Mutating a nanobody against a Thermoplasmata LAGLIDADG protein

The target, a homing endonuclease LAGLIDADG domain-containing protein from Thermoplasmata: MIDTNTAPVIATFIDKRGCFYYRTNERGHHFHTFKISTVDASIIRLLYRLTNMGHVKENTNSNGKITYTWLVHSRSELYHLLTNVIPYLKNRRKEAEEMLEFLKYKRRQHRFTPETARAAVSRRYQPSAK

The starting binder, a 120-residue nanobody: QVQLQESGGGLVQAGGSLRLSCAASGRTSSPSFMAWFRQTPGKEREFVAAIFRYTGITLYADSVKGRLTISRGNAKNTVSLQMNVLKPDDTAVYYCAAGEFLLDENRLYWGQGTQVTVSS

The predicted pose of the binder on its target:
Amino acid sequence: MIDTNTAPVIATFIDKRGCFYYRTNERGHHFHTFKISTVDASIIRLLYRLTNMGHVKENTNSNGKITYTWLVHSRSELYHLLTNVIPYLKNRRKEAEEMLEFLKYKRRQHRFTPETARAAVSRRYQPSAK
Amino acid sequence: QVQLQESGGGLVQAGGSLRLSCAASGRTSSPSFMAWFRQTPGKEREFVAAIFRYTGITLYADSVKGRLTISRGNAKNTVSLQMNVLKPDDTAVYYCAAGEFLLDENRLYWGQGTQVTVSS
Repeated sequence: MIDTNTAPVIATFIDKRGCFYYRTNERGHHFHTFKISTVDASIIRLLYRLTNMGHVKENTNSNGKITYTWLVHSRSELYHLLTNVIPYLKNRRKEAEEMLEFLKYKRRQHRFTPETARAAVSRRYQPSAK
Repeated sequence: QVQLQESGGGLVQAGGSLRLSCAASGRTSSPSFMAWFRQTPGKEREFVAAIFRYTGITLYADSVKGRLTISRGNAKNTVSLQMNVLKPDDTAVYYCAAGEFLLDENRLYWGQGTQVTVSS
């Protein structure tokens, strides 16, 4: 779980390698995800272990290299991640703050809770990557 | 301090279109988002649409999705609200807003408002 000892470590990786991904489909549905991709599997497994959230996957990128990705796409998990790491972010703080504001709006609109979001996350969602 | 000036309101027949504009000015930090709210007499002000500065994300209230489009204007710190297929229920004073915290209206900067009237 994320606490004051682990949040700065996670924030360092987010500042360096974080990717805030957004799409709006033709029907106006918003897809949002946060990911970190790297060739170093140990970083990805560490992030998963420290947070106990998201999904880990392996992909071959367009250059033929194997990359490992930590994805957080559950609104509840992402809300929890961002609220804990934003105080320690530097380069990516504004992007994280904007995603958090989006999530706050959706929380009021859709009335999600951690329990509801955990059930949705257990379905092993895998968003389309570029 | 941020100052906001709306323009483009007016009278339009149902089914018609209107384009609102809002320009922000000021010396301090640029706001994280610009947004439109609207209010009819006797009702609470309601969120319409927002656009975020750094990510470009847009948000829409369900009541206006598909009919209203928020976009950045041609000038810096300018946003537009394209309003299509207008209905009498869209009649309201439309307020431009800007700030850091979308759901905390007390911490937003507000324009003076522009009247939109949709006749049946």

The site is mainly helical, running from target Lys94 to Arg108, with Tyr22 on a nearby strand. The binder's CDR2 covers target Tyr22, Lys94, Glu95, Glu98, Glu101, Phe102 and Tyr105, while CDR3 meets Glu101, Lys104, Tyr105 and Arg108. Numbering is sequential along each chain and follows no antibody scheme. All structures are predicted, and effects on binding are computed from their interfaces rather than measured. Each trial starts from the parent, the best design so far.

Trial 1. F101P replaces a CDR3 phenylalanine that only grazes target Glu101. The predicted outcome is a loss of binding, and the parent stays. The variant cannot be placed reliably on the target. So faint a contact does not explain the loss, though proline may distort the loop.

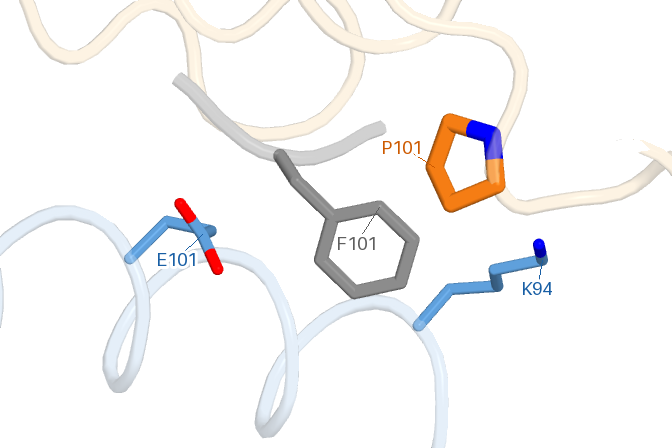
F101P laid onto the parent's pose, with the old side chain gray, the new one orange, and target Lys94 and Glu101 blue. Throughout, dashed lines are the polar contacts of just the one model drawn; the text counts only contacts that most of the models share.

Trial 2. T58V swaps a hydroxyl for a methyl in CDR2, where the threonine lightly brushes target His30. It seems from the models that this variant binds more strongly than the parent, and it is carried forward. Val58 has no consistent target contact, but binder Ser32 gains a hydrogen bond to target Glu98. The benefit is probably indirect, with valine's preference for an extended backbone steadying CDR2.

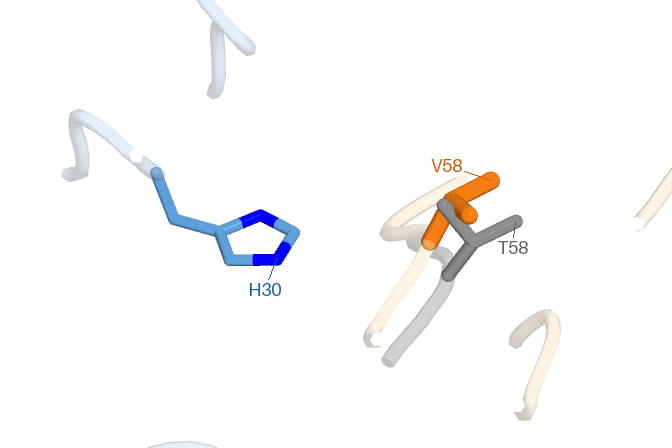
T58V beside target His30.

Trial 3. F52L, Y54R, L59W and F101P come together. In CDR2, Phe52 rests on target Glu98 and Glu101, Tyr54 on Lys94 and Glu98, and Leu59 on Phe102 and Tyr105; in CDR3, Phe101 grazes target Glu101. If I had to sum up the prediction, it would be much worse, and the set is dropped. No dependable pose emerges. F101P is already unfavorable alone, but the share of the other mutations is unknown.

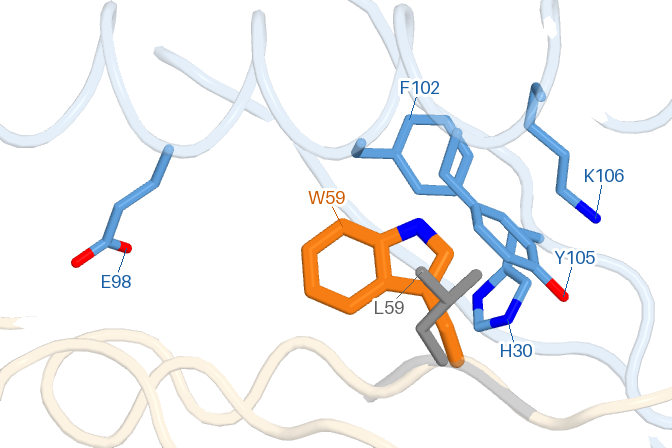
L59W laid onto the parent's pose, with target His30, Glu98, Phe102, Tyr105 and Lys106.

Trial 4. F101L puts a smaller, aliphatic side chain in place of the CDR3 ring at the edge of target Glu101. The computed outcome is a large loss of binding, so the parent stands. The binder's placement becomes uncertain. Hydrophobicity alone apparently cannot replace whatever phenylalanine does for this parent's loop.

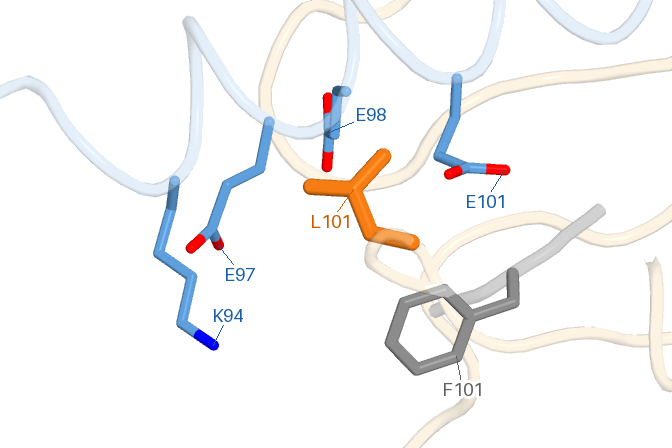
F101L with target Lys94, Glu97, Glu98 and Glu101.

Trial 5. F101W enlarges the same binder ring, again starting from only a faint contact with target Glu101. The variant seems, by prediction, to bind far less strongly than the parent and is discarded. It has no reliable pose. Aromatic character is not enough either, which suggests that the loop in this parent is sensitive to side-chain shape.

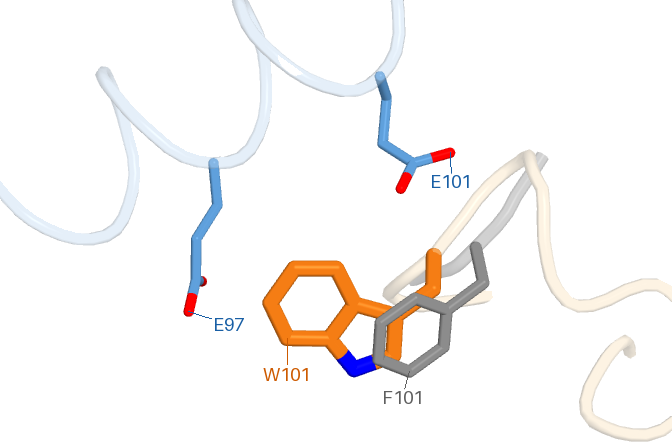
F101W laid onto the parent's pose, with target Glu97 and Glu101.

Trial 6. L103P changes the CDR3 leucine that lies against target Lys104, Tyr105 and Arg108. In short, predicted binding is much worse, and Leu103 stays. The models settle on no clear complex. Proline probably cannot cover the tyrosine ring and the hydrocarbon stems of the basic residues as leucine does, and it also constrains the backbone.

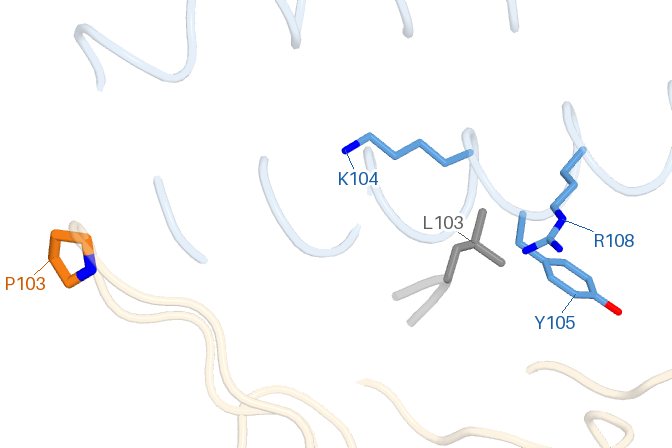
L103P laid onto the parent's pose, with target Lys104, Tyr105 and Arg108.

Trial 7. T55Y replaces a CDR2 threonine that touches target Glu95 and Glu98, hydrogen bonding to Glu98 through both backbone and side chain. The expected outcome is a large loss of binding, and the mutation is dropped. No trustworthy pose remains. A long, rigid ring may not fit where this loop presses against the helix.

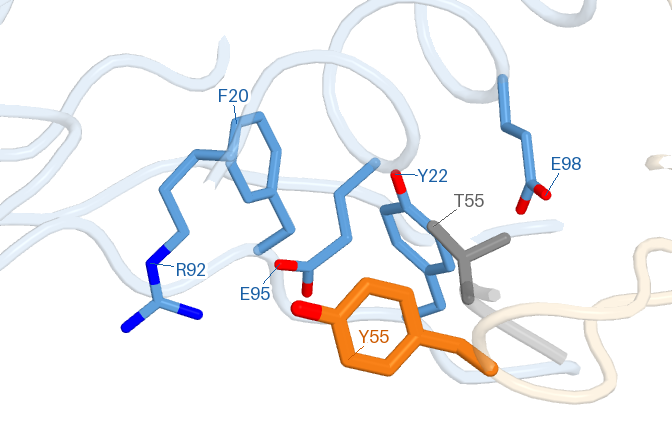
T55Y laid onto the parent's pose, with target Phe20, Tyr22, Arg92, Glu95 and Glu98.

Trial 8. S32N, Y54L, I57V and L103D span all three CDRs. Binder Ser32 hydrogen bonds to target Glu98, Tyr54 meets target Lys94 and Glu98, Ile57 covers target Tyr22, Met99 and Phe102, and Leu103 meets target Lys104, Tyr105 and Arg108. The modelled variant appears to bind far less strongly than the parent and is set aside. Its position on the target is unresolved. Losing nonpolar packing in several places is a plausible cause, but no single mutation can be blamed.

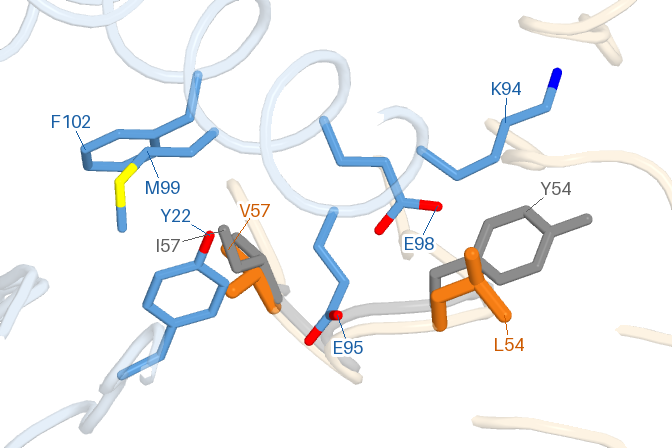
I57V and Y54L laid onto the parent's pose, with target Tyr22, Lys94, Glu95, Glu98, Met99 and Phe102.

Trial 9. V58Y puts a ring at a CDR2 position where valine has no lasting target contact. In a word, the prediction is worse, so valine stays. Tyr58 only skims target His30, and binder Ile57 loses its packing against target Phe102. The larger residue may unsettle its neighbor while adding little itself.

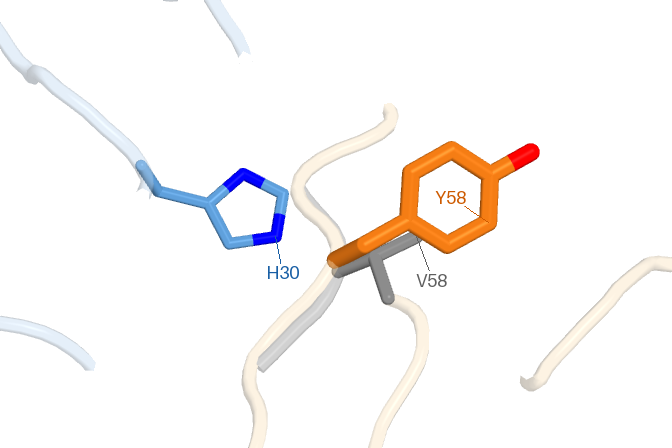
V58Y beside target His30.

Trial 10. V58A trims the same valine, which has no regular partner on the target. The predicted outcome is a large loss of binding, and the parent is kept. The variant cannot be positioned with confidence, and direct contacts offer no explanation. Since threonine and valine both fare better than alanine or tyrosine, a beta-branched side chain may help hold CDR2 in shape.

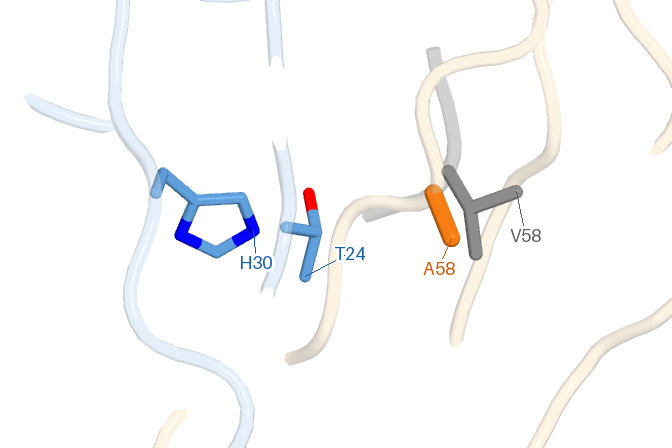
V58A with target Thr24 and His30.

Trial 11. F52R, Y54N, T55M and V58Q rewrite much of CDR2. Binder Phe52, Tyr54 and Thr55 all surround target Glu98, while Val58 makes no persistent contact. The variant seems to bind far less strongly than the parent in the computation, and it is not kept. No credible pose is found. The mutations may together disrupt the loop around Glu98, though their effects cannot be separated.

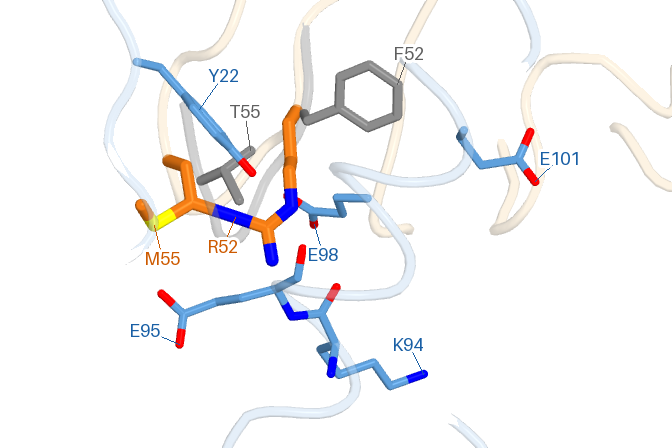
T55M and F52R laid onto the parent's pose, with target Tyr22, Lys94, Glu95, Glu98 and Glu101.

Trial 12. F52G removes the CDR2 ring that lies on target Glu98 and Glu101. My word for the predicted result is better, and this becomes the parent. Gly52 hardly reaches target Glu98 and Phe102, but the pose shifts and Phe33 of CDR1 now packs against target Glu98, Glu101 and Phe102. Hydrogen bonds from binder Ser32 to target Glu98 and from binder Asp62 to target Gln109 disappear. Removing one ring probably lets the other settle onto the helix.

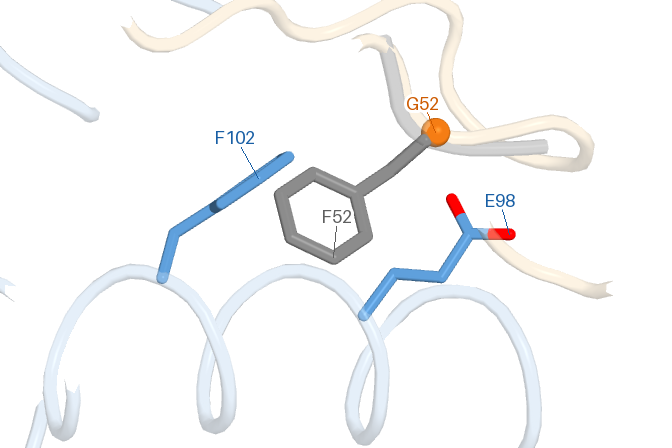
F52G, with the old binder laid onto the new pose beside target Glu98 and Phe102.

Trial 13. T55L replaces the CDR2 threonine that still touches target Glu95 and offers its hydroxyl to Glu98. The computed outcome is a gain in binding, and the mutation is carried forward. In a shifted pose, Leu55 also reaches target Phe20 and Met99. It keeps the backbone hydrogen bond to Glu98, and the backbones of binder Gly56 and Ile57 add their own. Binder Phe33 and Ala50 leave target Phe102, and binder Tyr54 stops packing against Glu98. Nonpolar burial and backbone bonding likely outweigh these losses and the missing hydroxyl. Leucine may fit where tyrosine does not, although tyrosine is tested only with binder Phe52 present.

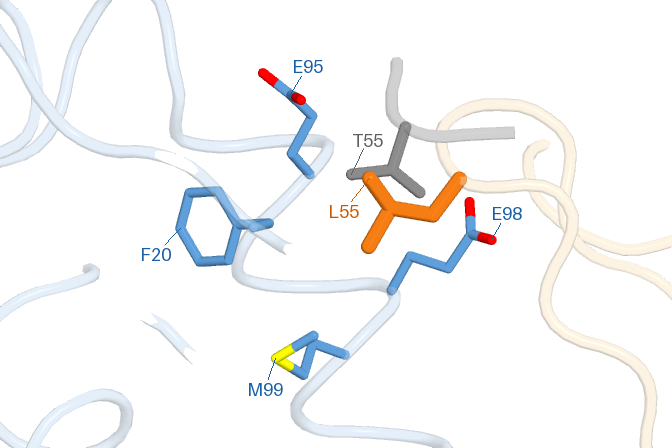
T55L with target Phe20, Glu95, Glu98 and Met99.

Trial 14. Y54I changes the CDR2 tyrosine that now lies along target Lys94 and Glu95, its backbone bonded to Glu98. It seems from the prediction that the variant binds less strongly than the parent, so tyrosine stays. Ile54 keeps the Lys94 contact and the backbone bond but loses Glu95. Binder Leu59 picks up target Lys106, while binder Tyr60 loses a backbone hydrogen bond to target Tyr105. The broad ring probably spans the lysine and glutamate stems better than isoleucine can.

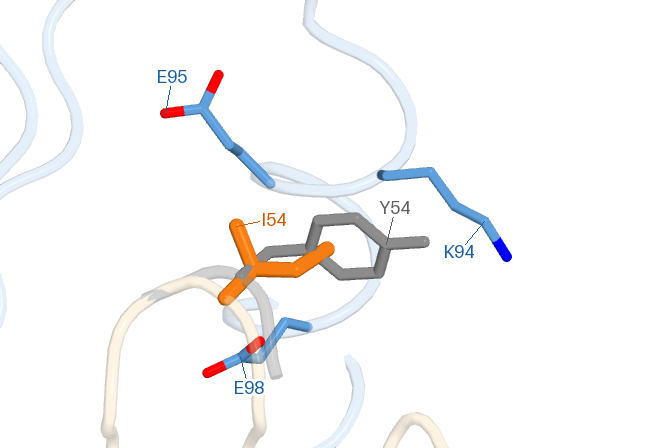
Y54I with target Lys94, Glu95 and Glu98.

Trial 15. D104G removes a CDR3 aspartate side chain that has no stable contact with the target. Put in a word, modelled binding is worse, and the parent stands. Gly104 also stays out of contact, but the pose moves: binder Phe101 packs against target Glu101, and binder Tyr60 loses its backbone bond to target Tyr105. Added loop flexibility is a possible cause.

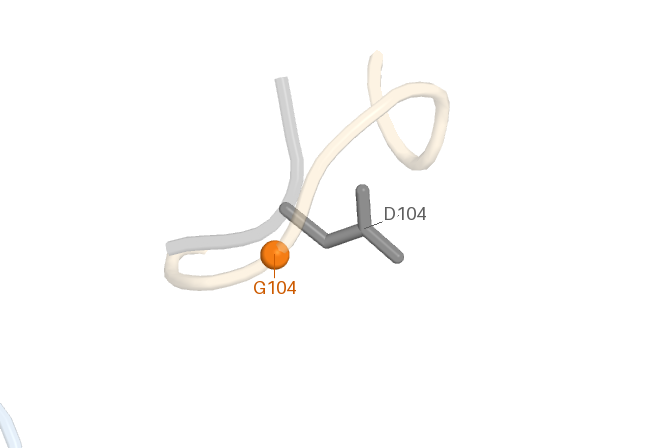
D104G, with the old binder laid onto the new pose and no target residue near enough to draw.

Trial 16. I57S in CDR2 comes with F101G, D104L and R107Y in CDR3. Ile57 touches target Tyr22, Glu98, Met99 and Phe102; binder Phe101 grazes target Glu101, and binder Asp104 and Arg107 have no regular contacts. The predicted outcome is a gain in binding, and all four mutations enter the parent. Ser57 gives up Met99 but adds side-chain hydrogen bonds to target His32 and Glu98. As the pose shifts, binder Phe33 regains target Phe102, and binder Val58 meets target Tyr22 and His30. Binder Phe47 and Tyr60 lose their contacts with target Tyr105, and binder Glu100 loses a salt bridge to target Lys94. Serine's bonds are a plausible reason for the gain, but no mutation is isolated. Binder Phe101 is evidently replaceable in this setting.

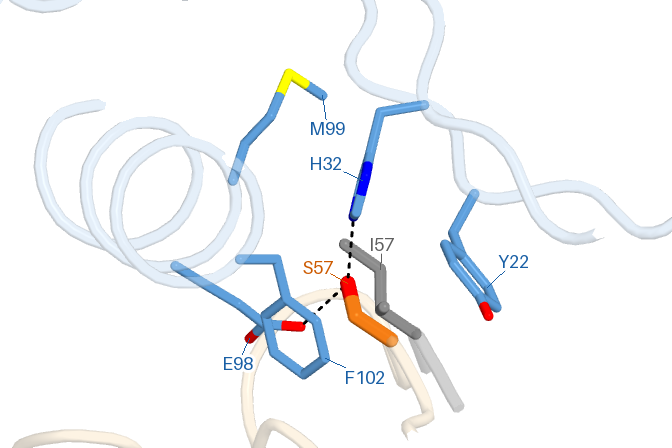
I57S with target Tyr22, His32, Glu98, Met99 and Phe102.

Trial 17. P31I, Y54I, S57I and V58T are combined. Pro31 in CDR1 has no consistent target contact; binder Tyr54 lies on target Lys94 and Glu95, Ser57 bonds to target His32 and Glu98, and Val58 meets target Tyr22 and His30. The variant appears in the models to bind less strongly than the parent and is dropped. The pose shifts, with Ile31 still out of contact and Ile54 keeping the tyrosine's partners. Ile57 packs against target Tyr22, His32 and Phe102 without hydrogen bonds, and Thr58 loses valine's packing and backbone bond to Tyr22, merely brushing Phe102. These lost bonds may contribute, though the mutations are confounded.

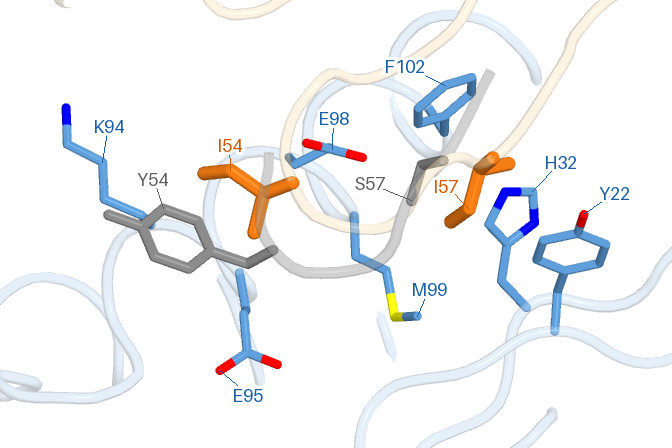
S57I and Y54I with target Tyr22, His32, Lys94, Glu95, Glu98, Met99 and Phe102.

Trial 18. L102E puts a charge in place of the CDR3 leucine that covers target Glu101, Phe102 and Tyr105. If I had to sum up the prediction in a word, it would be neutral, and the parent stays. Binder Glu102 scarcely meets target Glu101, but in a shifted pose binder Leu103 packs against target Glu101 and Phe102 and makes a backbone bond to Glu101. Binder Phe33 loses target Glu98, and binder Val58 loses its bond to target Tyr22. The neighboring leucine appears to compensate.

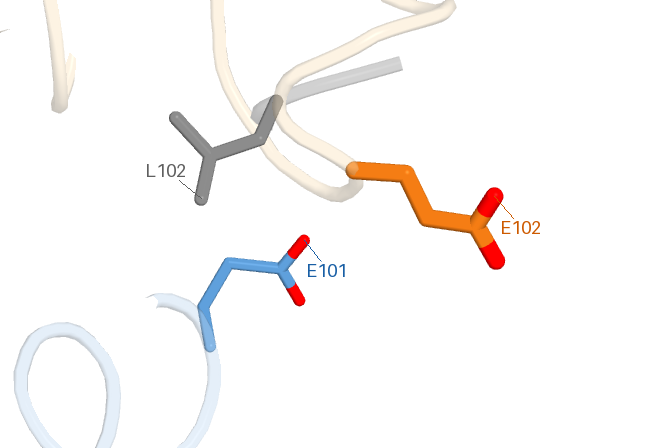
L102E, with the old binder laid onto the new pose beside target Glu101.

The best design comes from trial 16 and carries F52G, T55L, I57S, T58V, F101G, D104L and R107Y. It is predicted to bind far better than the starting nanobody, and its interface is modelled with confidence.

Its sequence: QVQLQESGGGLVQAGGSLRLSCAASGRTSSPSFMAWFRQTPGKEREFVAAIGRYLGSVLYADSVKGRLTISRGNAKNTVSLQMNVLKPDDTAVYYCAAGEGLLLENYLYWGQGTQVTVSS

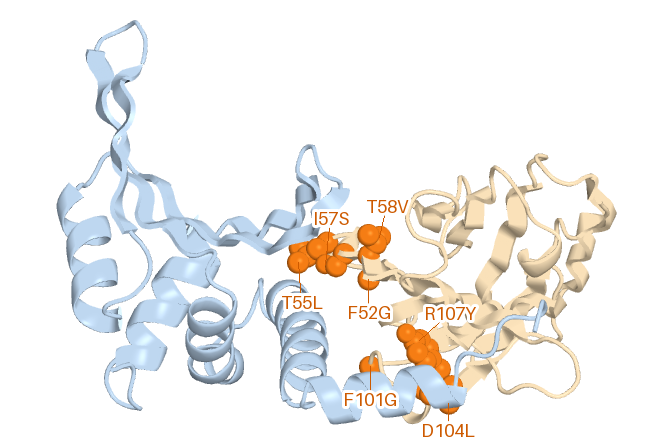
The whole final complex, with the target pale blue, the binder pale orange, and side chains that differ from the start as orange spheres.

The predictions favor a binder whose CDR2 wraps around target Glu98, with backbone hydrogen bonds from Arg53 through Ser57. On the binder, they favor glycine at 52, apparently making room for Phe33, a tyrosine ring at 54 over target Lys94 and Glu95, and leucine at 55 reaching target Phe20 and Met99. Beta-branched valine suits position 58, beside target Tyr22 and His30. A small hydroxyl side chain at 57 can bond to target His32 and Glu98, although its support comes only from combined mutations. Binder Leu59, Leu102 and Leu103 give target Tyr105 a nonpolar cover, with position 102 also tolerating glutamate.

The predictions disfavor proline at binder position 103, isoleucine at 54, alanine or tyrosine at 58, glycine at 104 and, at least alongside Phe52, tyrosine at 55. Every lone replacement tried at binder Phe101 is unfavorable too, yet glycine there is accepted in a later combination. Residues with little target contact therefore need care, and their preferences may change when the pose does.